The target was the putative N-acetyltransferase YjaB from Alphaproteobacteria: MTLTLRAATPLDAGAVGAILHGFNRDTVWMPKLYSEAETISFAGVMIDRGWVRVAERETVIGFIARDGAEICSLYLSPDAQGQGIGVQLLEEAKAQSSVLELWAFEANEDARRFYIREGFQEVARSDGARNEEGLPDVRLRWQRGVAA

The starting design was a 70-residue minibinder: NEMKKYFTKEKLTDEDAQKILAYIIKKFEQHGSRIRDIILNFLKEKFEGKQPTDEEKEFLRALLKALLAE

Predicted starting complex, target first:
């Protein structure tokens, strides 16, 4: 099946929210703060803001939400992982911004490894007092033309 | 639940969309949080008293389905 990257529409909110909710549901260290309905609703907010690109084969299998230089969210369905799809979503972002930054939970070792591999550097840490999950996170930054 | 009739209705009217939206807003207002306030403001400003597009009506249908599955 051919992979397509495209802007999200309101029709995609269910799929985007389900991917994000699935991660939160299935990740043992993640507090379970929000229902699927709330997560789909917030996907609707992000789509309305123009932040969301989806990766689609037969169905939507991944997405990135980005506000300029800030990566707000990047997730793949479990079956889509390990196939370079996250790199493709991120490469679109790199083509459109000279700087990308995000917060990744310290416990999310897979995400941190992915971003380091993709040229991001850790530039700060937080103990989590400012996030709703109450979990430590790290600030990661990528800059065009700067070696990690 | 009488809202389930909207799951399979081929085309939602503007009136249907307003009924679905009112149900969703009421459910989210039962529990406060910062994220729910953001969601509620979005839903109210974008849809209350407006004419949603067909895609936006499908978004509302998907939300309703998720709520009733809980």
């Amino acid at each position: 099946m051919t992979l397509t990257l495209r802007a999200a529409t309101p029709l995609d909110a269910g799929a985007v929210g389900a991917i994000l909710h699935g991660f939160n549901r299935d990740t043992v260290w993640m507090p379970k703060l929000y229902s699927e309905a709330e997560t789909i609703s917030f996907a609707g907010v992000m789509i309305d803001r123009g932040w969301v690109r989806v990766a689609e084969r037969e169905t939507v299998i991944g997405f990135i939400a980005r506000d300029g230089a800030e990566i707000c969210s990047l997730y793949l369905s479990p079956d889509a992982q390990g196939q370079g799809i996250g790199v493709q979503l991120l490469e679109e972002a790199k083509a459109q911004s000279s700087v990308l930054e995000l917060w990744a939970f310290e416990a999310n070792e897979d995400a941190r490894r992915f971003y380091i591999r993709e040229g991001f550097q850790e530039v700060a840490r937080s103990d989590g007092a400012r996030n709703e999950e109450g979990l430590p996170d790290v600030r990661l930054r990528w800059q065009r033309g700067v070696a990690a | 639940n009488e809202m389930k009739k909207y799951f399979t209705k081929e085309k939602l009217t503007d009136e249907d969309a307003q009924k679905i939206l009112a149900y969703i807003i009421k459910k989210f207002e039962q529990h406060g949080s910062r994220i729910r306030d953001i969601i509620l403001n979005f839903l109210k400003e974008k849809f209350e008293g407006k004419q949603p597009t067909d895609e936006e009506k499908e978004f509302l249908r998907a939300l309703l389905k998720a709520l009733l599955a809980e």

The site on YjaB comprised Thr9 to Gly14, a largely helical stretch from Leu33 to Arg49, and the loop residue Glu132. It combined small side chains, such as Ala37 and Ser41, with acidic ones, such as Glu38 and Asp48, and the binder met it mainly with its third and fourth helices.

All structures and binding effects were model predictions and may differ from what experiments would show. Each mutant of the binder was compared with its parent, the best design up to that point, and substitutions were carried forward only where stated.

## Mutant 1

Phenylalanine 42 was changed to tyrosine and glutamate 70 to histidine. The ring had rested on target Gly44, Val45 and Asp48, while the glutamate hydrogen-bonded to target Ser35 and the Ala37 backbone. The mutant was predicted to bind more loosely. Tyr42 kept the ring's contacts but His70 made no lasting ones, suggesting that the cost lay at position 70.

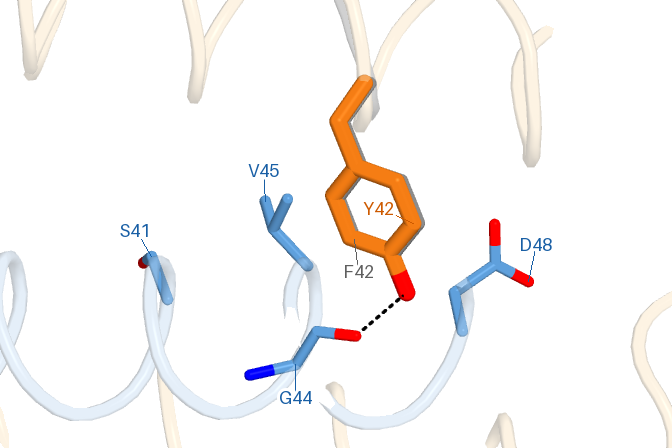
Phenylalanine 42 (gray) to tyrosine (orange), with target Ser41, Gly44, Val45 and Asp48 (blue). Only one of the repeated predictions is pictured each time, with dashes for its possible hydrogen bonds; the text counts only contacts that most of the models share.

## Mutant 2

Glutamate 70, the partner of target Ser35 and Ala37, was changed to leucine alone. The modelled complex showed impaired binding. Leu70 found no steady partner, probably because a hydrocarbon side chain cannot accept hydrogen bonds.

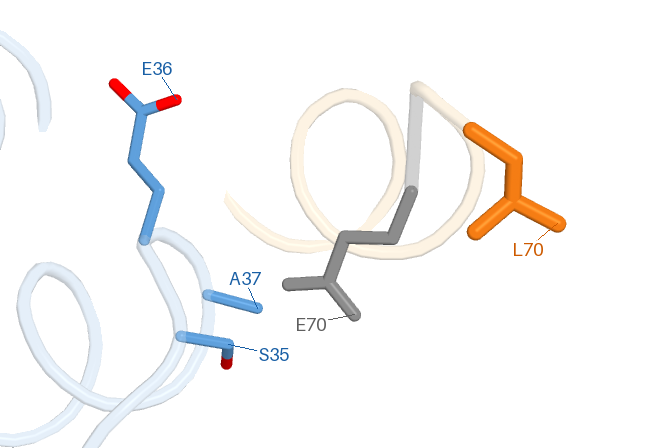
Glutamate 70 to leucine, with target Ser35, Glu36 and Ala37.

## Mutant 3

Isoleucine 39, against target Glu38 and Ser41, was changed to valine, and leucine 63, against target Ala37 and Ser41, to methionine. Predicted affinity was about the same. Val39 touched target Ser41 and Phe42, and Met63 touched target Ile40 and Ser41. The new packing may have offset Glu70's lost bond to the target backbone.

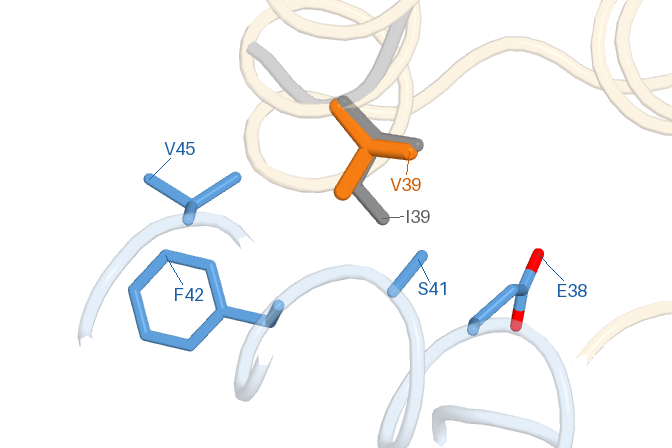
Isoleucine 39 to valine, with target Glu38, Ser41, Phe42 and Val45.

## Mutant 4

Glutamate 55, lying along target Thr9, Pro10 and Leu11, was changed to threonine, and the hydrogen-bonding glutamate 70 to phenylalanine. This mutant was expected to bind far more loosely. Thr55 reached only Leu11 and Phe70 held no contact, so both ends of the fourth helix probably lost support.

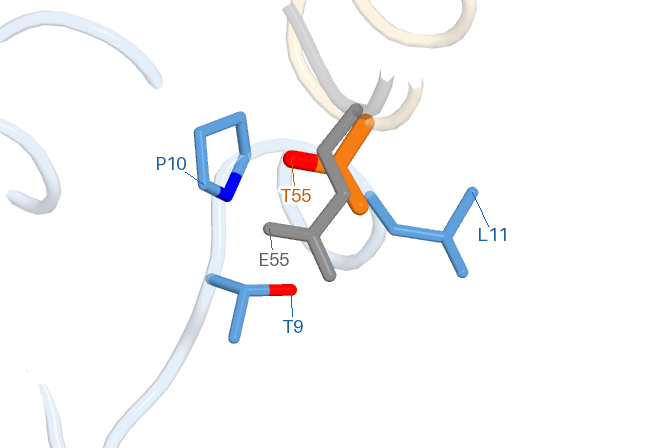
Glutamate 55 to threonine, with target Thr9, Pro10 and Leu11.

## Mutant 5

Phenylalanine 59, which bridged target Pro10, Ala13, Ser41 and Gly44, was changed to aspartate. Computed binding was severely impaired, and the binder could not be placed reliably. A short, charged side chain presumably could not replace a ring on this largely nonpolar patch.

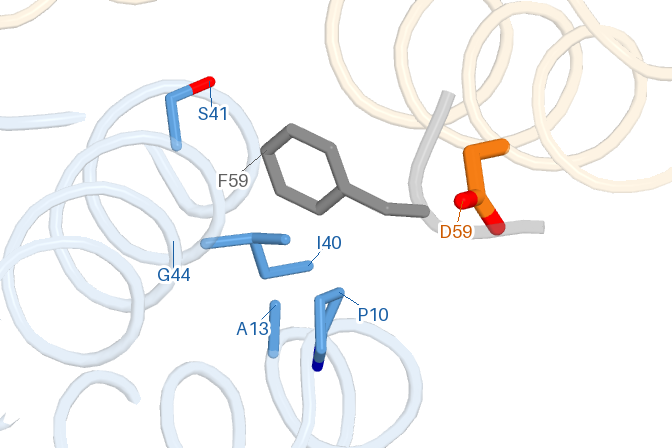
Phenylalanine 59 to aspartate, with target Pro10, Ala13, Ile40, Ser41 and Gly44.

## Mutant 6

Phenylalanine 42, over target Gly44, Val45 and Asp48, was changed to histidine, and glutamate 70, beside target Ser35, to tyrosine. The pair greatly reduced predicted affinity. No dependable complex emerged, although a smaller, more polar ring may have compounded the loss of the carboxylate.

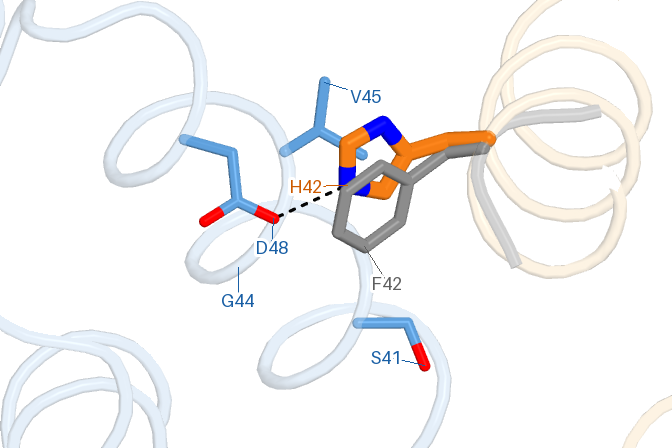
Phenylalanine 42 to histidine, with target Ser41, Gly44, Val45 and Asp48.

## Mutant 7

Alanine 66, which touched target Ala37, was changed to tryptophan. Binding was predicted to be looser. Trp66 spread over target Glu36, Ala37 and Ile40, so the contacts, which had broadened, did not explain the decline.

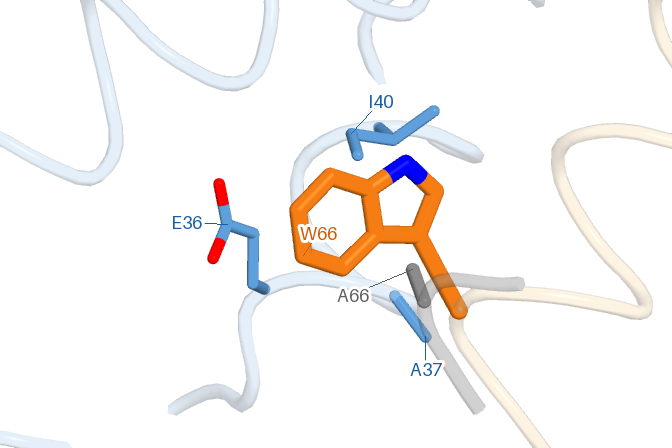
Alanine 66 to tryptophan, with target Glu36, Ala37 and Ile40.

## Mutant 8

Phenylalanine 59, spanning the target helices at Pro10 and Ser41, was changed to valine. The modelled complex showed greatly impaired binding. Val59 reached only Pro10, and binder Glu56 lost its contact there. Hydrophobicity without reach seemed insufficient, despite new hydrogen bonds to target Leu33 and Tyr34.

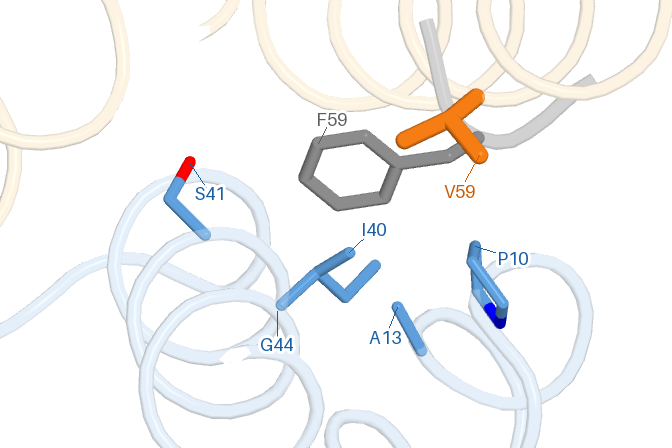
Phenylalanine 59 to valine, with target Pro10, Ala13, Ile40, Ser41 and Gly44.

## Mutant 9

Isoleucine 39, on target Glu38 and Ser41, was changed to valine, and lysine 46, salt-bridged to target Asp48, to glutamine. Together they reduced predicted affinity. Val39 and Glu70 shifted as in mutant 3, while neutral Gln46 still touched Asp48 but lost the salt bridge, a plausible source of the decline.

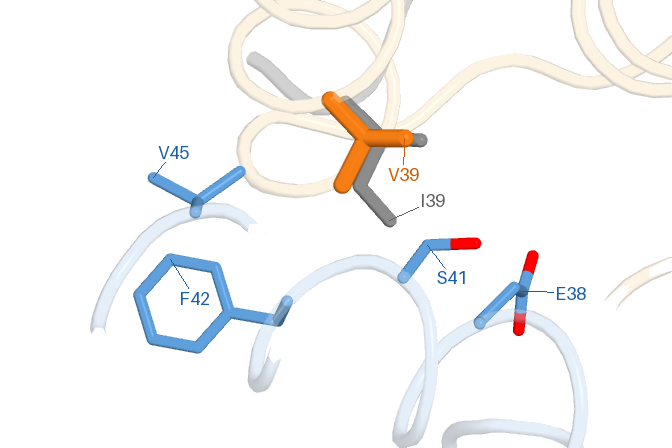
Isoleucine 39 to valine, with target Glu38, Ser41, Phe42 and Val45.

## Mutant 10

Phenylalanine 42 was changed to leucine and glutamate 70 to threonine, altering the partners of target Val45 and Ser35, respectively. The mutant was predicted to bind much more loosely. Its placement was uncertain, but leucine may have lacked the flat face, and threonine the reach, of the original residues.

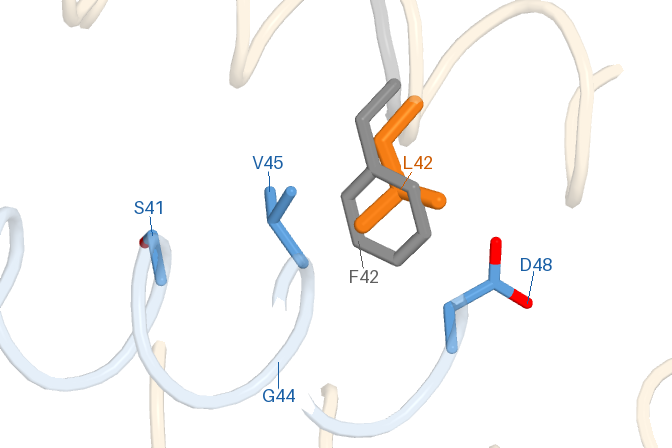
Phenylalanine 42 to leucine, with target Ser41, Gly44, Val45 and Asp48.

## Mutant 11

Phenylalanine 28, against target Ala37, Glu38 and Ser41, was changed to tyrosine, and the bridging phenylalanine 59 to lysine. Computed binding deteriorated sharply, with no reliable arrangement of the complex. As with aspartate, exchanging the ring at 59 for a charge was a likely cause.

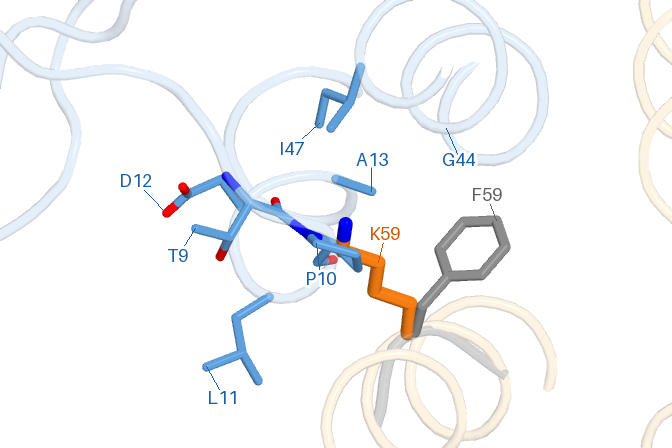
Phenylalanine 59 to lysine, laid onto the parent's pose, with target residues including Pro10, Ala13 and Gly44.

## Mutant 12

The same rings, both neighbours of target Ser41, were changed again, phenylalanine 28 to tyrosine and phenylalanine 59 to valine. Predicted affinity fell steeply. Tyr28 hydrogen-bonded to target Ser41 and the Ala37 backbone, but Val59 touched only target Pro10, and binder Lys46, Glu56 and Glu58 lost packing. The new bonds apparently could not make up for the missing ring.

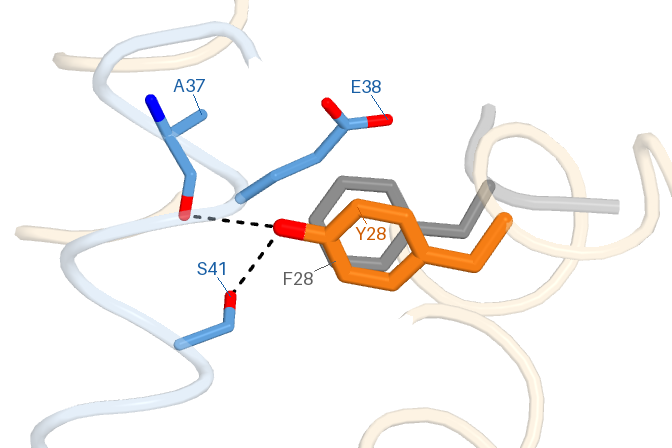
Phenylalanine 28 to tyrosine, with target Ala37, Glu38 and Ser41.

## Mutant 13

Phenylalanine 42, on target Gly44, Val45 and Asp48, was changed to arginine, and leucine 67, on target Ala37, to phenylalanine. Far looser binding was predicted. Arginine might in principle have paired with Asp48, but no trustworthy structure resulted, and the two effects could not be separated.

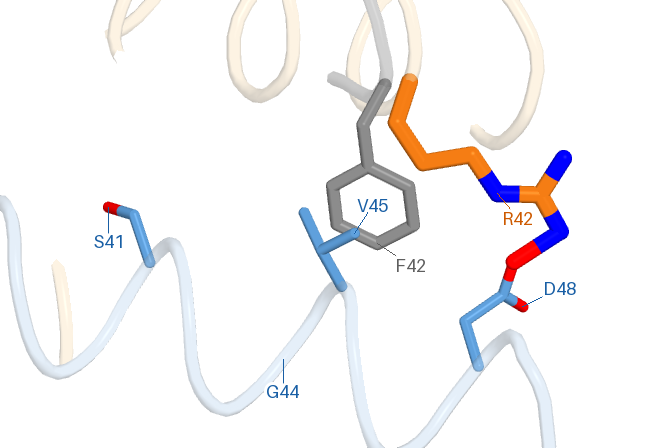
Phenylalanine 42 to arginine, with target Ser41, Gly44, Val45 and Asp48.

## Mutant 14

Isoleucine 39, on target Glu38 and Ser41, was changed to leucine, and leucine 63, on target Ala37 and Ser41, to valine. The modelled complex showed greatly improved binding, and this mutant became the parent.

Leu39 kept the old contacts and added target Phe42, while Val63 exchanged target Ala37 for Ile40. Binder Ala66 reached target Glu36, although Glu70 lost its bond to the target backbone. A closer fit against large hydrophobic residues was a plausible reason. Mutant 3 had made similar contacts without benefit, so exact shape probably mattered, and neither substitution could be credited alone.

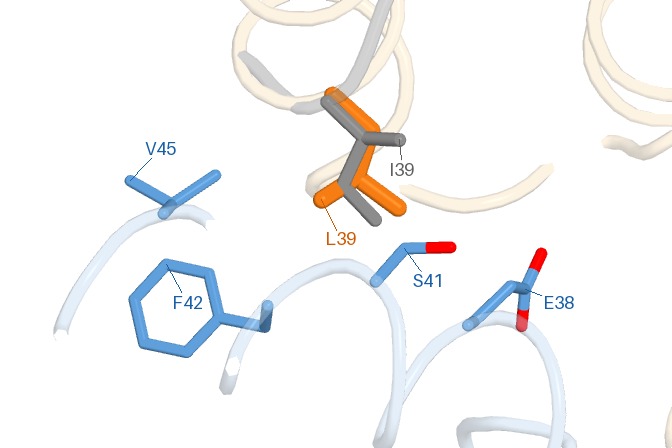
Isoleucine 39 to leucine, with target Glu38, Ser41, Phe42 and Val45.

## Mutant 15

Serine 33, which grazed target Tyr34 and Glu38, was changed to tyrosine, and phenylalanine 59, whose contacts now included target Ile40, to leucine. The pair reduced predicted affinity. Tyr33 lay against Glu38, but Leu59 retained only target Pro10 and Ala13, suggesting that the bridge between the helices had been lost.

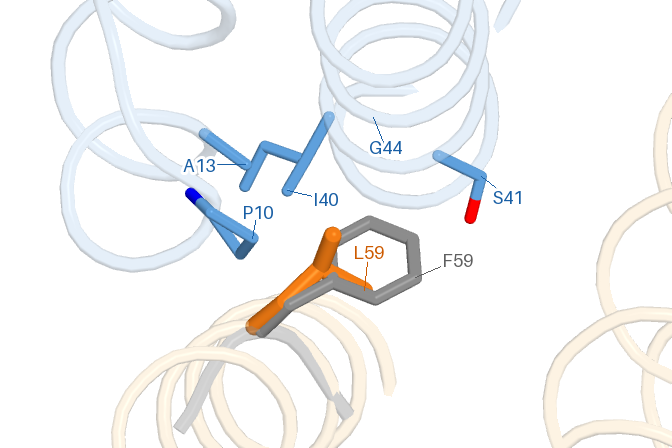
Phenylalanine 59 to leucine, with target Pro10, Ala13, Ile40, Ser41 and Gly44.

## Mutant 16

Arginine 36, which had no persistent target contact in this parent, was changed to lysine. The mutant was predicted to bind more tightly and became the parent. Lys36 was equally unengaged, but binder Ser33 now hydrogen-bonded to target Glu38 through its backbone and side chain. The benefit was probably indirect, arising as the neighbouring loop settled.

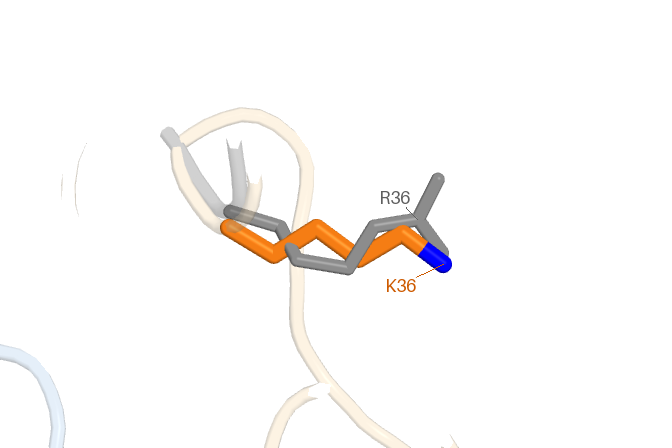
Arginine 36 to lysine, with no target residue near enough to be drawn.

## Mutant 17

Phenylalanine 42, still on target Gly44, Val45 and Asp48, was changed to tyrosine alone. Computed binding was essentially unchanged, and the parent was retained. Tyr42 made the same contacts, implying that the hydroxyl was tolerated and that His70 had been the liability in mutant 1.

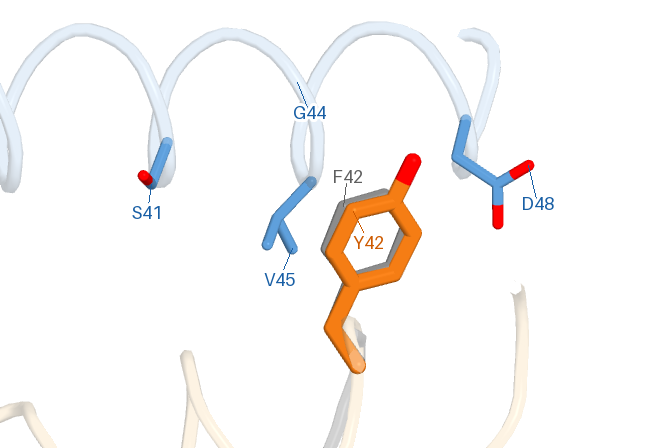
Phenylalanine 42 to tyrosine, with target Ser41, Gly44, Val45 and Asp48.

## Mutant 18

Phenylalanine 28, on target Ala37, Glu38 and Ser41, was changed to serine, and glutamate 56, on target Pro10, to methionine. These substitutions lowered predicted affinity. Met56 still touched Pro10, whereas Ser28 disengaged and binder Ser33 lost its hold on target Tyr34 and Glu38. The ring may therefore have supported the loop as well.

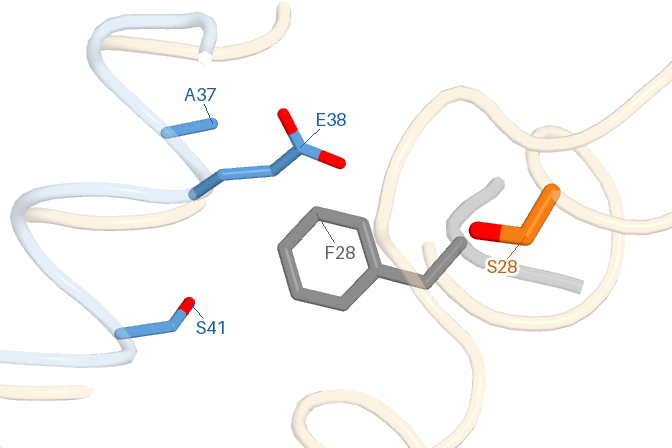
Phenylalanine 28 to serine, with target Ala37, Glu38 and Ser41.

## Mutant 19

Leucine 39, on target Glu38, Ser41 and Phe42, was changed to valine, and binder phenylalanine 42, on target Gly44, Val45 and Asp48, to isoleucine. The mutant was expected to bind far more loosely. Val39 only brushed the target, Ile42 kept just Val45, and binder Glu56 came near the like-charged Asp48. The β-branched side chains probably reached too little of the target helix.

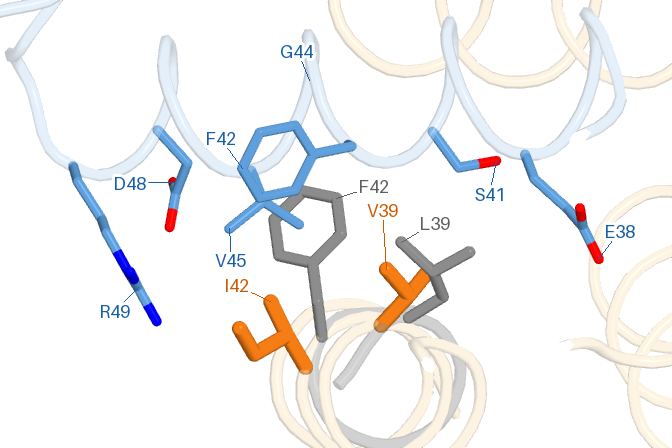
Leucine 39 to valine and phenylalanine 42 to isoleucine, with target residues including Ser41, Phe42, Val45 and Asp48.

## What the predictions favored

The best design was mutant 16, which carried arginine 36 to lysine, isoleucine 39 to leucine and leucine 63 to valine: NEMKKYFTKEKLTDEDAQKILAYIIKKFEQHGSRIKDILLNFLKEKFEGKQPTDEEKEFLRAVLKALLAE

Its interface was modelled with confidence, and its predicted binding was far better than that of the starting design.

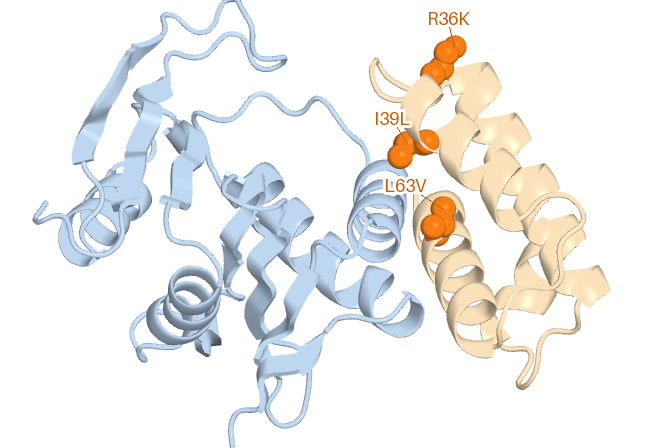
The final complex, with the target pale blue, the binder pale orange and side chains that differ from the start as orange spheres.

The predictions favored a binder that laid aromatic rings over the target's small residues: Phe59 across both helices, phenylalanine or tyrosine at 42, and probably Phe28. They preferred the pairing of Leu39 and Val63 against target Phe42 and Ile40, and lysine over arginine at 36. Around this core, the best design joined Glu70 to target Ser35, Lys46 to target Asp48, Glu55 to target Thr9 and Ser33 to target Glu38.

The predictions disfavored smaller or charged residues at 59, tryptophan at 66 and replacement of Glu70. Other side chains tried at 42 also fared poorly, although only in double mutants. Added contacts at the edge of the interface did not compensate for lost packing at its centre.